Design review of a minibinder against a phage tail assembly chaperone

The target is a phage tail assembly chaperone from Paracoccaceae, possibly a single domain of it.

Target sequence: MLKIARNPEFTHDVTVRVPVDGGFADQKFKARFRVIPWAELNVFERDADEQTRMVWVGWDGIVDDADVPIPFSDSMRDTLISLPFVRMAVLNAYVDAVAGAKRGN

Starting binder sequence: MTLEEIVEEFGRKALPYIKAKDEKGQALFAVKFGANVQDTPGLSPKEIRKKAKEKYEELLEEVNS

Co-folded model of the target and the binder:
């Protein structure tokens, strides 16, 4: 009997280097990632926003200016992805997690 | 950084993965590279991806010839 599992999901820490007055502040949250087959990511035809949307499927620990947790939503994800420092941090964390400790990357 | 410089850097960094036939490593590299260059002022992300794909295919053919 063959069982076909759906794409695995996992949770991984993400550190975002946020621009602030006088420099940067490292801020952390937990991303929920979905493993996407390499052929499906189609890195030459999909931009980084689309790649991020495919792999980033939830979060915990993202808050607004009043420190109120922001629940996951597709529209809020798109807003966060529009910030290059967020998108880069999320994609880098995904790649590092899938590659297993940054081997040769 | 100009489009030509980005494409040449992409090729230089992709080549070890191509020589090693490391398709997973190549894909992971390409995701990180694309995220890094997508917001380059004055350049289209679509054009960057198009030229990077052309460079990748060129290097693949050179390695396999």
């Amino acid at each position: 009997m063959l069982k076909i599992a759906r794409n695995p999901e996992f949770t991984h820490d993400v550190t975002v280097r946020v621009p602030v007055d006088g420099g940067f502040a490292d801020q952390k949250f937990k991303a929920r990632f979905r493993v996407i087959p390499w052929a499906e990511l189609n890195v030459f035809e999909r931009d980084a926003d689309e790649q991020t949307r495919m792999v980033w499927v939830g979060w915990d620990g993202i808050v607004d200016d009043a420190d109120v947790p922001i629940p996951f939503s597709d529209s809020m994800r798109d807003t966060l992805i529009s910030l290059p420092f967020v998108r880069m941090a999320v994609l880098n964390a995904y790649v590092d997690a899938v590659a297993g400790a940054k081997r040769g990357n | 950084m100009t489009l030509e410089e980005i494409v040449e850097e992409f090729g230089r960094k992709a080549l070890p993965y191509i020589k090693a036939k490391d398709e997973k490593g190549q894909a992971l590299f390409a995701v990180k590279f694309g995220a890094n260059v997508q917001d380059t002022p004055g350049l289209s992300p679509k054009e960057i991806r198009k030229k990077a794909k052309e460079k990748y295919e060129e290097l693949l053919e050179e390695v396999n010839s």

All structures and binding effects described here are computed predictions, not measurements.

The first mutant is F10L. In the binder's first helix, Phe10 rests against Phe44, a loop residue of the target. The swap is predicted to weaken affinity, and the mutant has no reliable docked position. Leucine is still hydrophobic, so the loss suggests that the reach or flat face of the ring matters here.

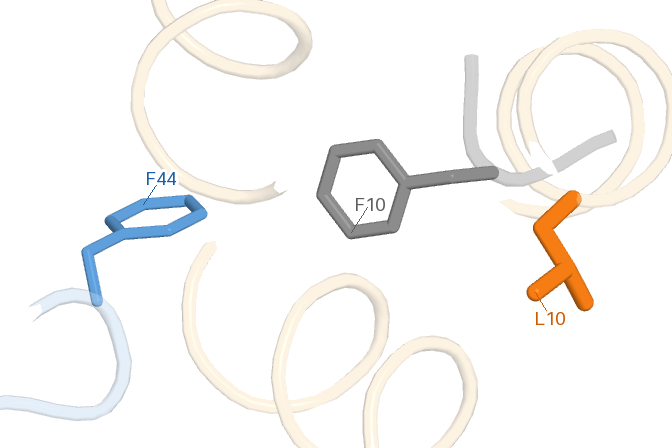
F10L overlaid on the parent's pose near target Phe44, with the old side chain in gray, the new one in orange and target residues in blue. The close-ups each come from a single predicted structure, whose polar contacts are dashed; the description keeps to bonds found in a majority of the models.

N36L changes a residue in the binder's second helix that lies against the target's Met88. In silico, affinity declines relative to the parent sequence. Leucine might seem a natural partner for methionine, but the model cannot place this mutant with confidence. The site may need a polar amide, though no contacts are available to confirm that.

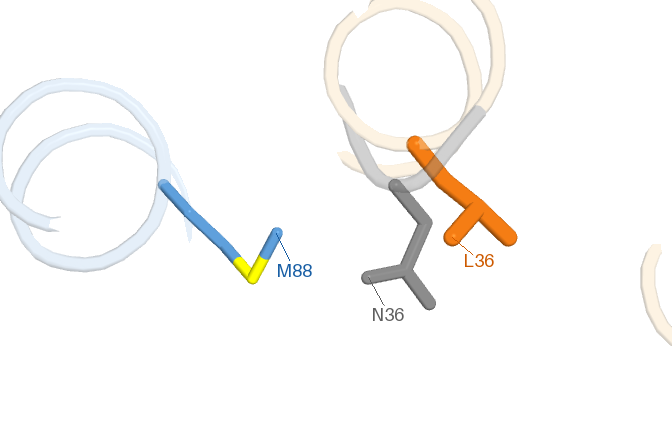
N36L beside target Met88.

Y17F removes the hydroxyl from Tyr17, a residue of the binder's first helix that only grazes Gly104 and Asn105 at the target's C-terminus. The modeled complex suggests essentially unchanged binding. Phe17 makes no lasting contact with the target, so the hydroxyl probably contributes little. The parent sequence keeps its tyrosine.

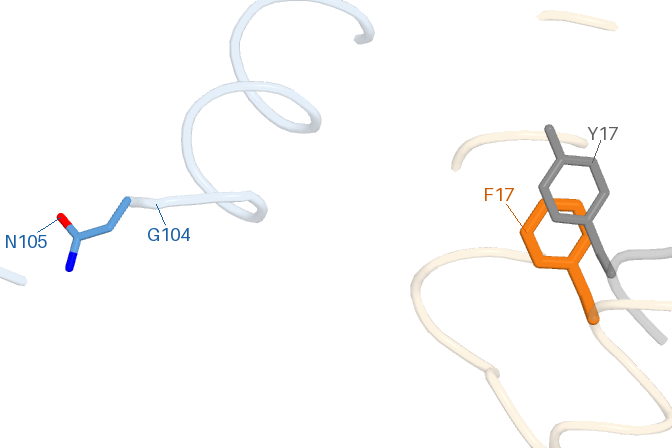
Y17F near target Gly104 and Asn105.

A35R puts a long, charged side chain on the second helix, where Ala35 lightly brushes the target's Ala48, Arg87, Met88 and Leu91. Following this swap, the binder is expected to bind less tightly. No dependable binding mode emerges. Arginine is plausibly too large for the space, and it would bring a positive charge close to Arg87.

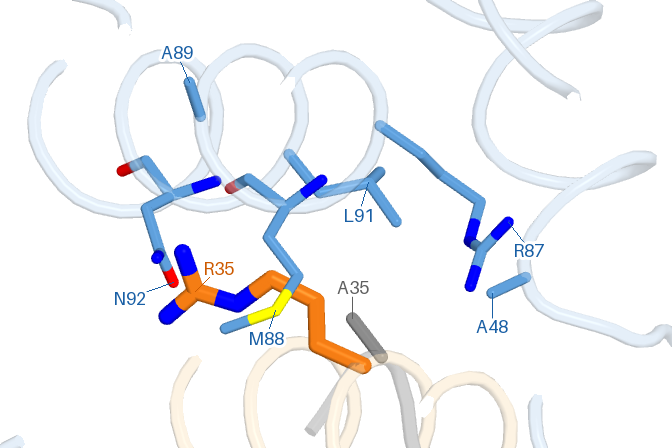
A35R overlaid on the parent's pose among target Ala48, Arg87, Met88, Ala89, Leu91 and Asn92.

F10E replaces the binder ring that meets target Phe44 with an acid. With this swap, predicted engagement is impaired, and the binder's placement again becomes uncertain. Since a hydrophobic and a charged replacement both fall short, the aromatic ring itself seems important, either for meeting Phe44 or for supporting the binder's fold.

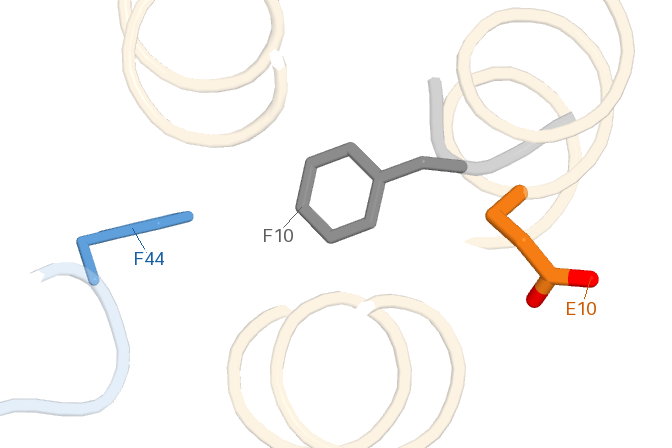
F10E overlaid on the parent's pose near target Phe44.

V31S alters the second helix where Val31 sits against Leu91 and Val95 on a target helix. The computed verdict is reduced binding, with no well-defined complex. Serine is smaller and polar, and it likely leaves this hydrophobic patch poorly covered.

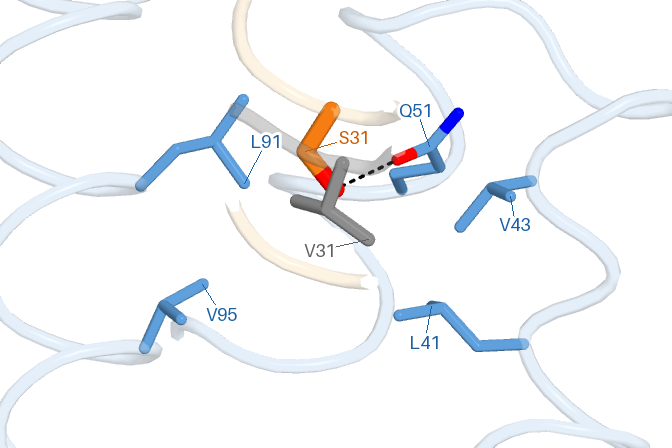
V31S with target Leu41, Val43, Gln51, Leu91 and Val95.

Y56M concerns the binder's third helix, where Tyr56 also leans on target Phe44. This swap leaves predicted affinity about where it is. Met56 keeps the Phe44 contact, while binder Val31 picks up target Val43 and binder Ala35 settles against Leu91. A flexible hydrophobic side chain apparently serves as well as a ring on this side of Phe44. The starting design remains the parent sequence.

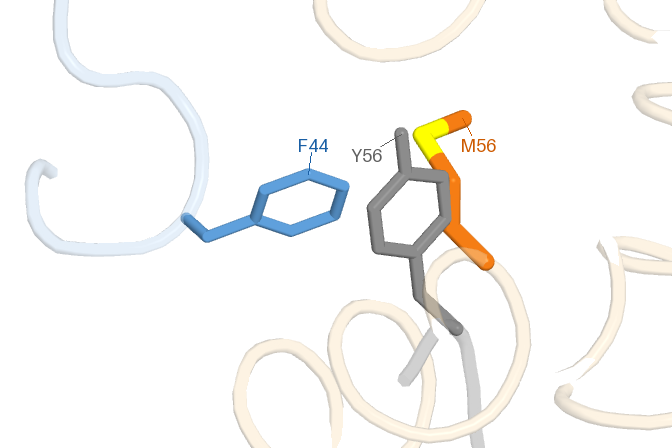
Y56M beside target Phe44.

Q26F introduces a ring into the second helix at Gln26, which has no persistent contact with the target. In silico, affinity improves greatly over the parent sequence. Phe26 packs against target Phe44, and binder Val31 now also reaches target Leu41. The likely reason is that another nonpolar ring joins binder Phe10 and Tyr56 in shielding Phe44 from water. Q26F becomes part of the parent sequence.

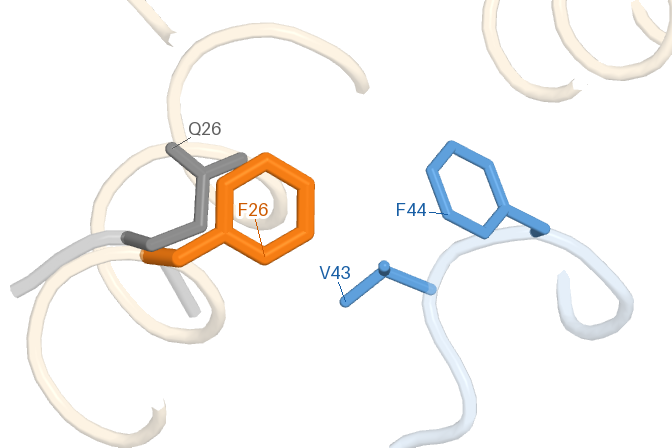
Q26F with target Val43 and Phe44.

F26Y adds a hydroxyl to the binder ring that now contacts target Phe44. The modeled complex suggests much looser binding. Tyr26 only skims Val43 and Phe44, binder Phe10 loses Phe44, and binder Val31 loses Leu41. The hydroxyl may have no room or no hydrogen-bond partner in this cluster, displacing the ring and disturbing its neighbors. Phe26 stays.

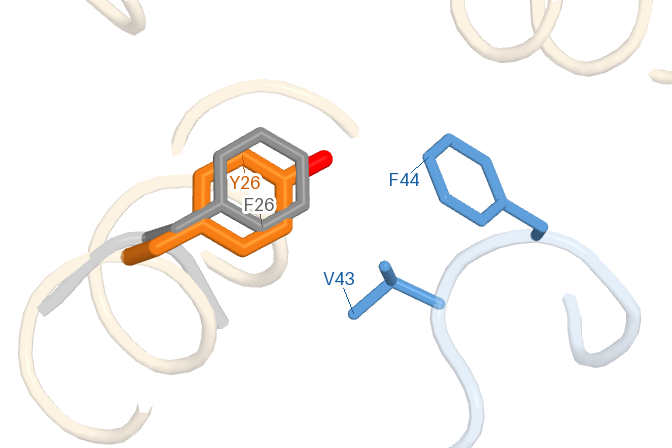
F26Y with target Val43 and Phe44.

A35I enlarges binder Ala35, which in this parent sequence is in faint contact with target Ala48 and Leu91. The mutant is expected to bind about as tightly as its parent. Ile35 fits against Met88, Leu91 and Asn92, but binder Val31 gives up Leu41 and binder Lys32 gives up Asn92. The added packing seems to be offset by those losses, and the swap is not kept.

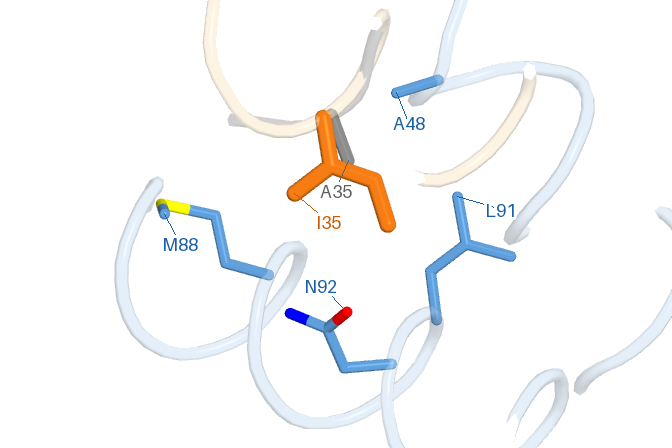
A35I among target Ala48, Met88, Leu91 and Asn92.

F26G removes the side chain through which binder position 26 meets target Phe44. If the binder takes on this swap, its predicted engagement is severely impaired. Gly26 has no stable contact with the target, and the contact between binder Val31 and target Leu41 disappears. Losing the ring is the simplest explanation, although glycine may also destabilize the helix.

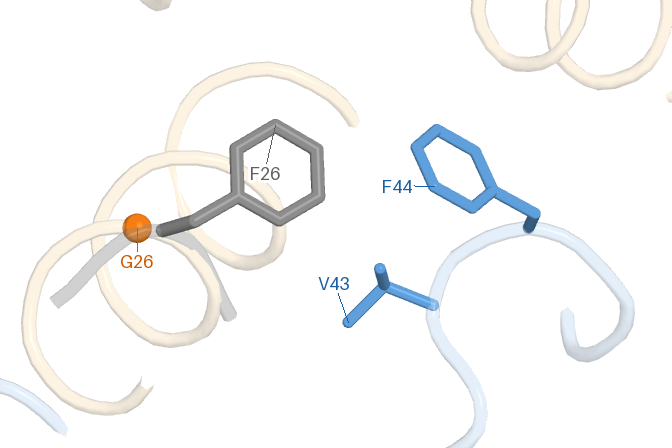
F26G with target Val43 and Phe44.

Q38Y acts at the end of the binder's second helix. Gln38 lies against target Ala48 and hydrogen-bonds to both its backbone and Asp49. The computed verdict is weaker binding. Tyr38 spreads over Asp47, Ala48, Asp49 and Arg87 and retains a hydrogen bond to Asp49, and binder Arg49 gains a salt bridge to target Asp47. However, the bond to the Ala48 backbone is gone, as is binder Val31's contact with Leu41. A well-placed amide appears to be worth more here than broader coverage, so Gln38 stays.

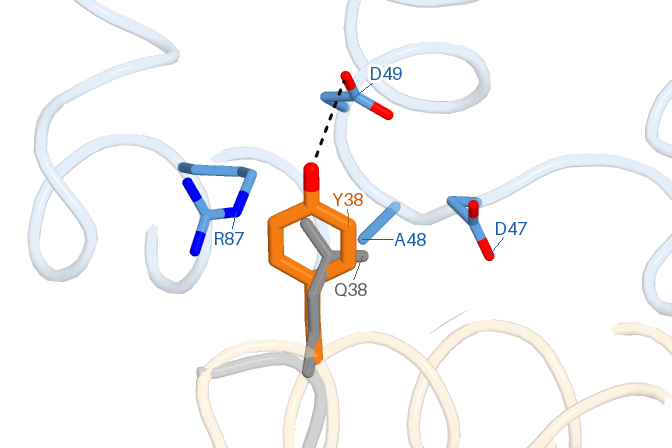
Q38Y among target Asp47, Ala48, Asp49 and Arg87.

K24Y places a ring early in the second helix, where binder Lys24 lies along target Trp38. The swap is predicted to weaken affinity. Tyr24 still touches Trp38 and nothing else shifts, so the contacts do not explain the decline. An aromatic neighbor on the target is evidently no guarantee that a ring will help.

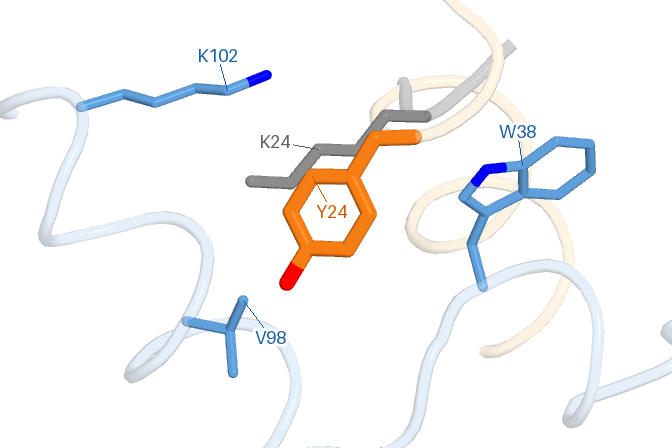
K24Y with target Trp38, Val98 and Lys102.

K24E reverses the charge of the same binder residue beside target Trp38. In silico, affinity improves over the parent sequence. Glu24 keeps the Trp38 contact and binder Lys32 loses its contact with target Asn92, neither of which accounts for the gain. Electrostatics may, because the target's Lys102 is nearby and would favor an acid over lysine or neutral tyrosine. K24E joins Q26F in the parent sequence.

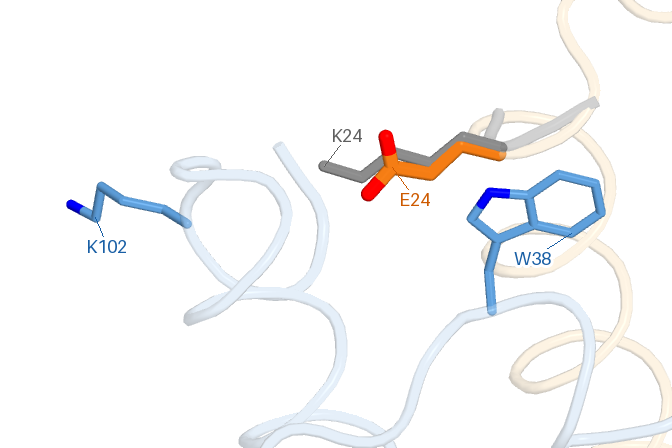
K24E with target Trp38 and Lys102.

F26M offers a flexible hydrophobic chain in place of the binder ring that contacts target Phe44. The modeled complex suggests that binding loosens sharply. Met26 holds no consistent contact, and binder Val31 loses Leu41. Binder Lys32 regains Asn92 and binder Ala52 touches Phe44, without making up the difference. Taken with glutamine, tyrosine and glycine, this suggests that position 26 needs a rigid, fully nonpolar ring, and Phe26 is retained.

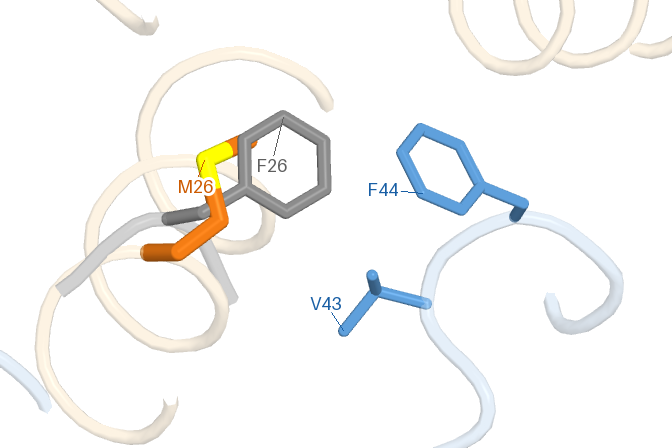
F26M with target Val43 and Phe44.

A35N gives an amide to binder position 35, where alanine sits at the edge of contact with target Ala48, Met88 and Leu91. Following this swap, the binder is expected to bind far more tightly. Asn35 nestles against those residues and hydrogen-bonds to Arg87, Asn92 and the backbone of Met88, while its own backbone also bonds to Arg87.

Around it, binder Asn36 gains a hydrogen bond to Asn92, binder Lys32 touches Asn92 again, and binder Gln38 reaches Arg87. Binder Leu28 loses Val95, and binder Arg49 loses a hydrogen bond to the Phe44 backbone. Asparagine probably suits the site because it is compact enough to fit and can satisfy polar groups that alanine and isoleucine cannot. A35N enters the parent sequence.

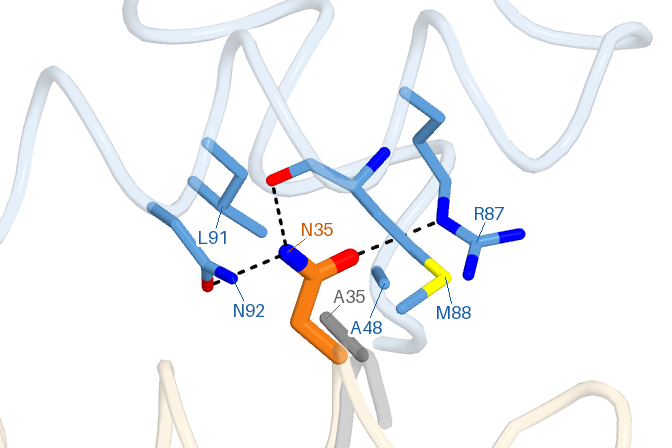
A35N among target Ala48, Arg87, Met88, Leu91 and Asn92.

N35V substitutes a nonpolar side chain of similar size for binder Asn35, which bonds to target Arg87, Met88 and Asn92. With this swap, predicted engagement is impaired. Val35 contacts Ala48, Arg87, Met88 and Leu91 but forms none of those hydrogen bonds. Binder Gln38 also loses Arg87, although binder Arg49 recovers its bond to the Phe44 backbone. This supports the inference that asparagine's advantage lies in hydrogen bonding more than in filling space. Asn35 stays.

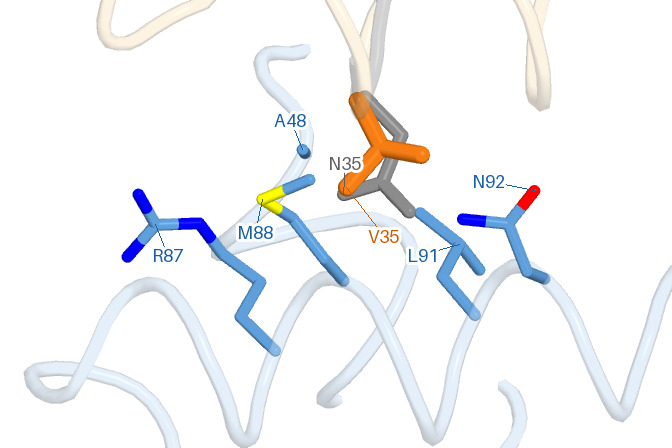
N35V among target Ala48, Arg87, Met88, Leu91 and Asn92.

The best design overall carries K24E, Q26F and A35N. It is predicted to bind far better than the starting design, and its interface is modeled with confidence. In this complex, binder Glu24 forms a salt bridge with target Lys102, consistent with the electrostatic reading of that swap.

Final binder sequence: MTLEEIVEEFGRKALPYIKAKDEEGFALFAVKFGNNVQDTPGLSPKEIRKKAKEKYEELLEEVNS

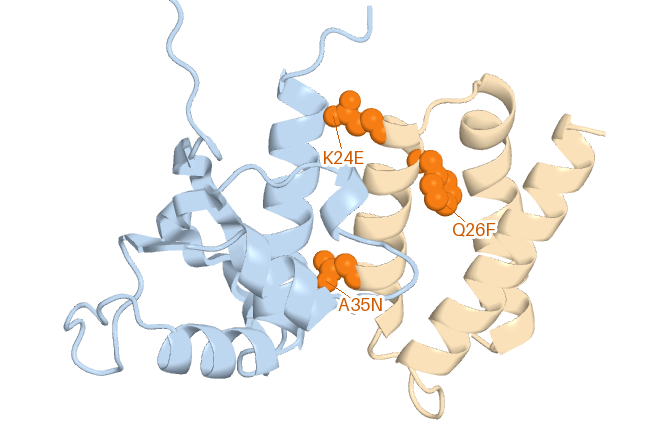
The whole final complex, with the target in pale blue, the binder in pale orange and side chains that differ from the start as orange spheres.

The predictions favor a binder that encloses the target's Phe44 in hydrophobic side chains. Phenylalanine is preferred at binder positions 10 and 26, while position 56 accepts tyrosine or methionine. Along the second helix, they favor nonpolar Val31 against the target's Leu41, Leu91 and Val95, and a compact amide, Asn35, bonding to Arg87, Asn92 and the Met88 backbone. Amides are also preferred at binder position 36, next to Asn92, and position 38, next to Ala48 and Asp49. An acid is favored at position 24, near Trp38 and Lys102. The model also retains salt bridges from binder Lys32, Asp39 and Lys53 to target Asp96, Arg87 and Glu45, respectively, though no mutant tests them.

The predictions argue against replacing either phenylalanine, even with a close relative such as tyrosine at position 26, and against serine at 31, arginine at 35 or tyrosine at 24. They also disfavor trading the amides at 35, 36 and 38 for hydrophobic or aromatic side chains, even where the replacement touches more of the target.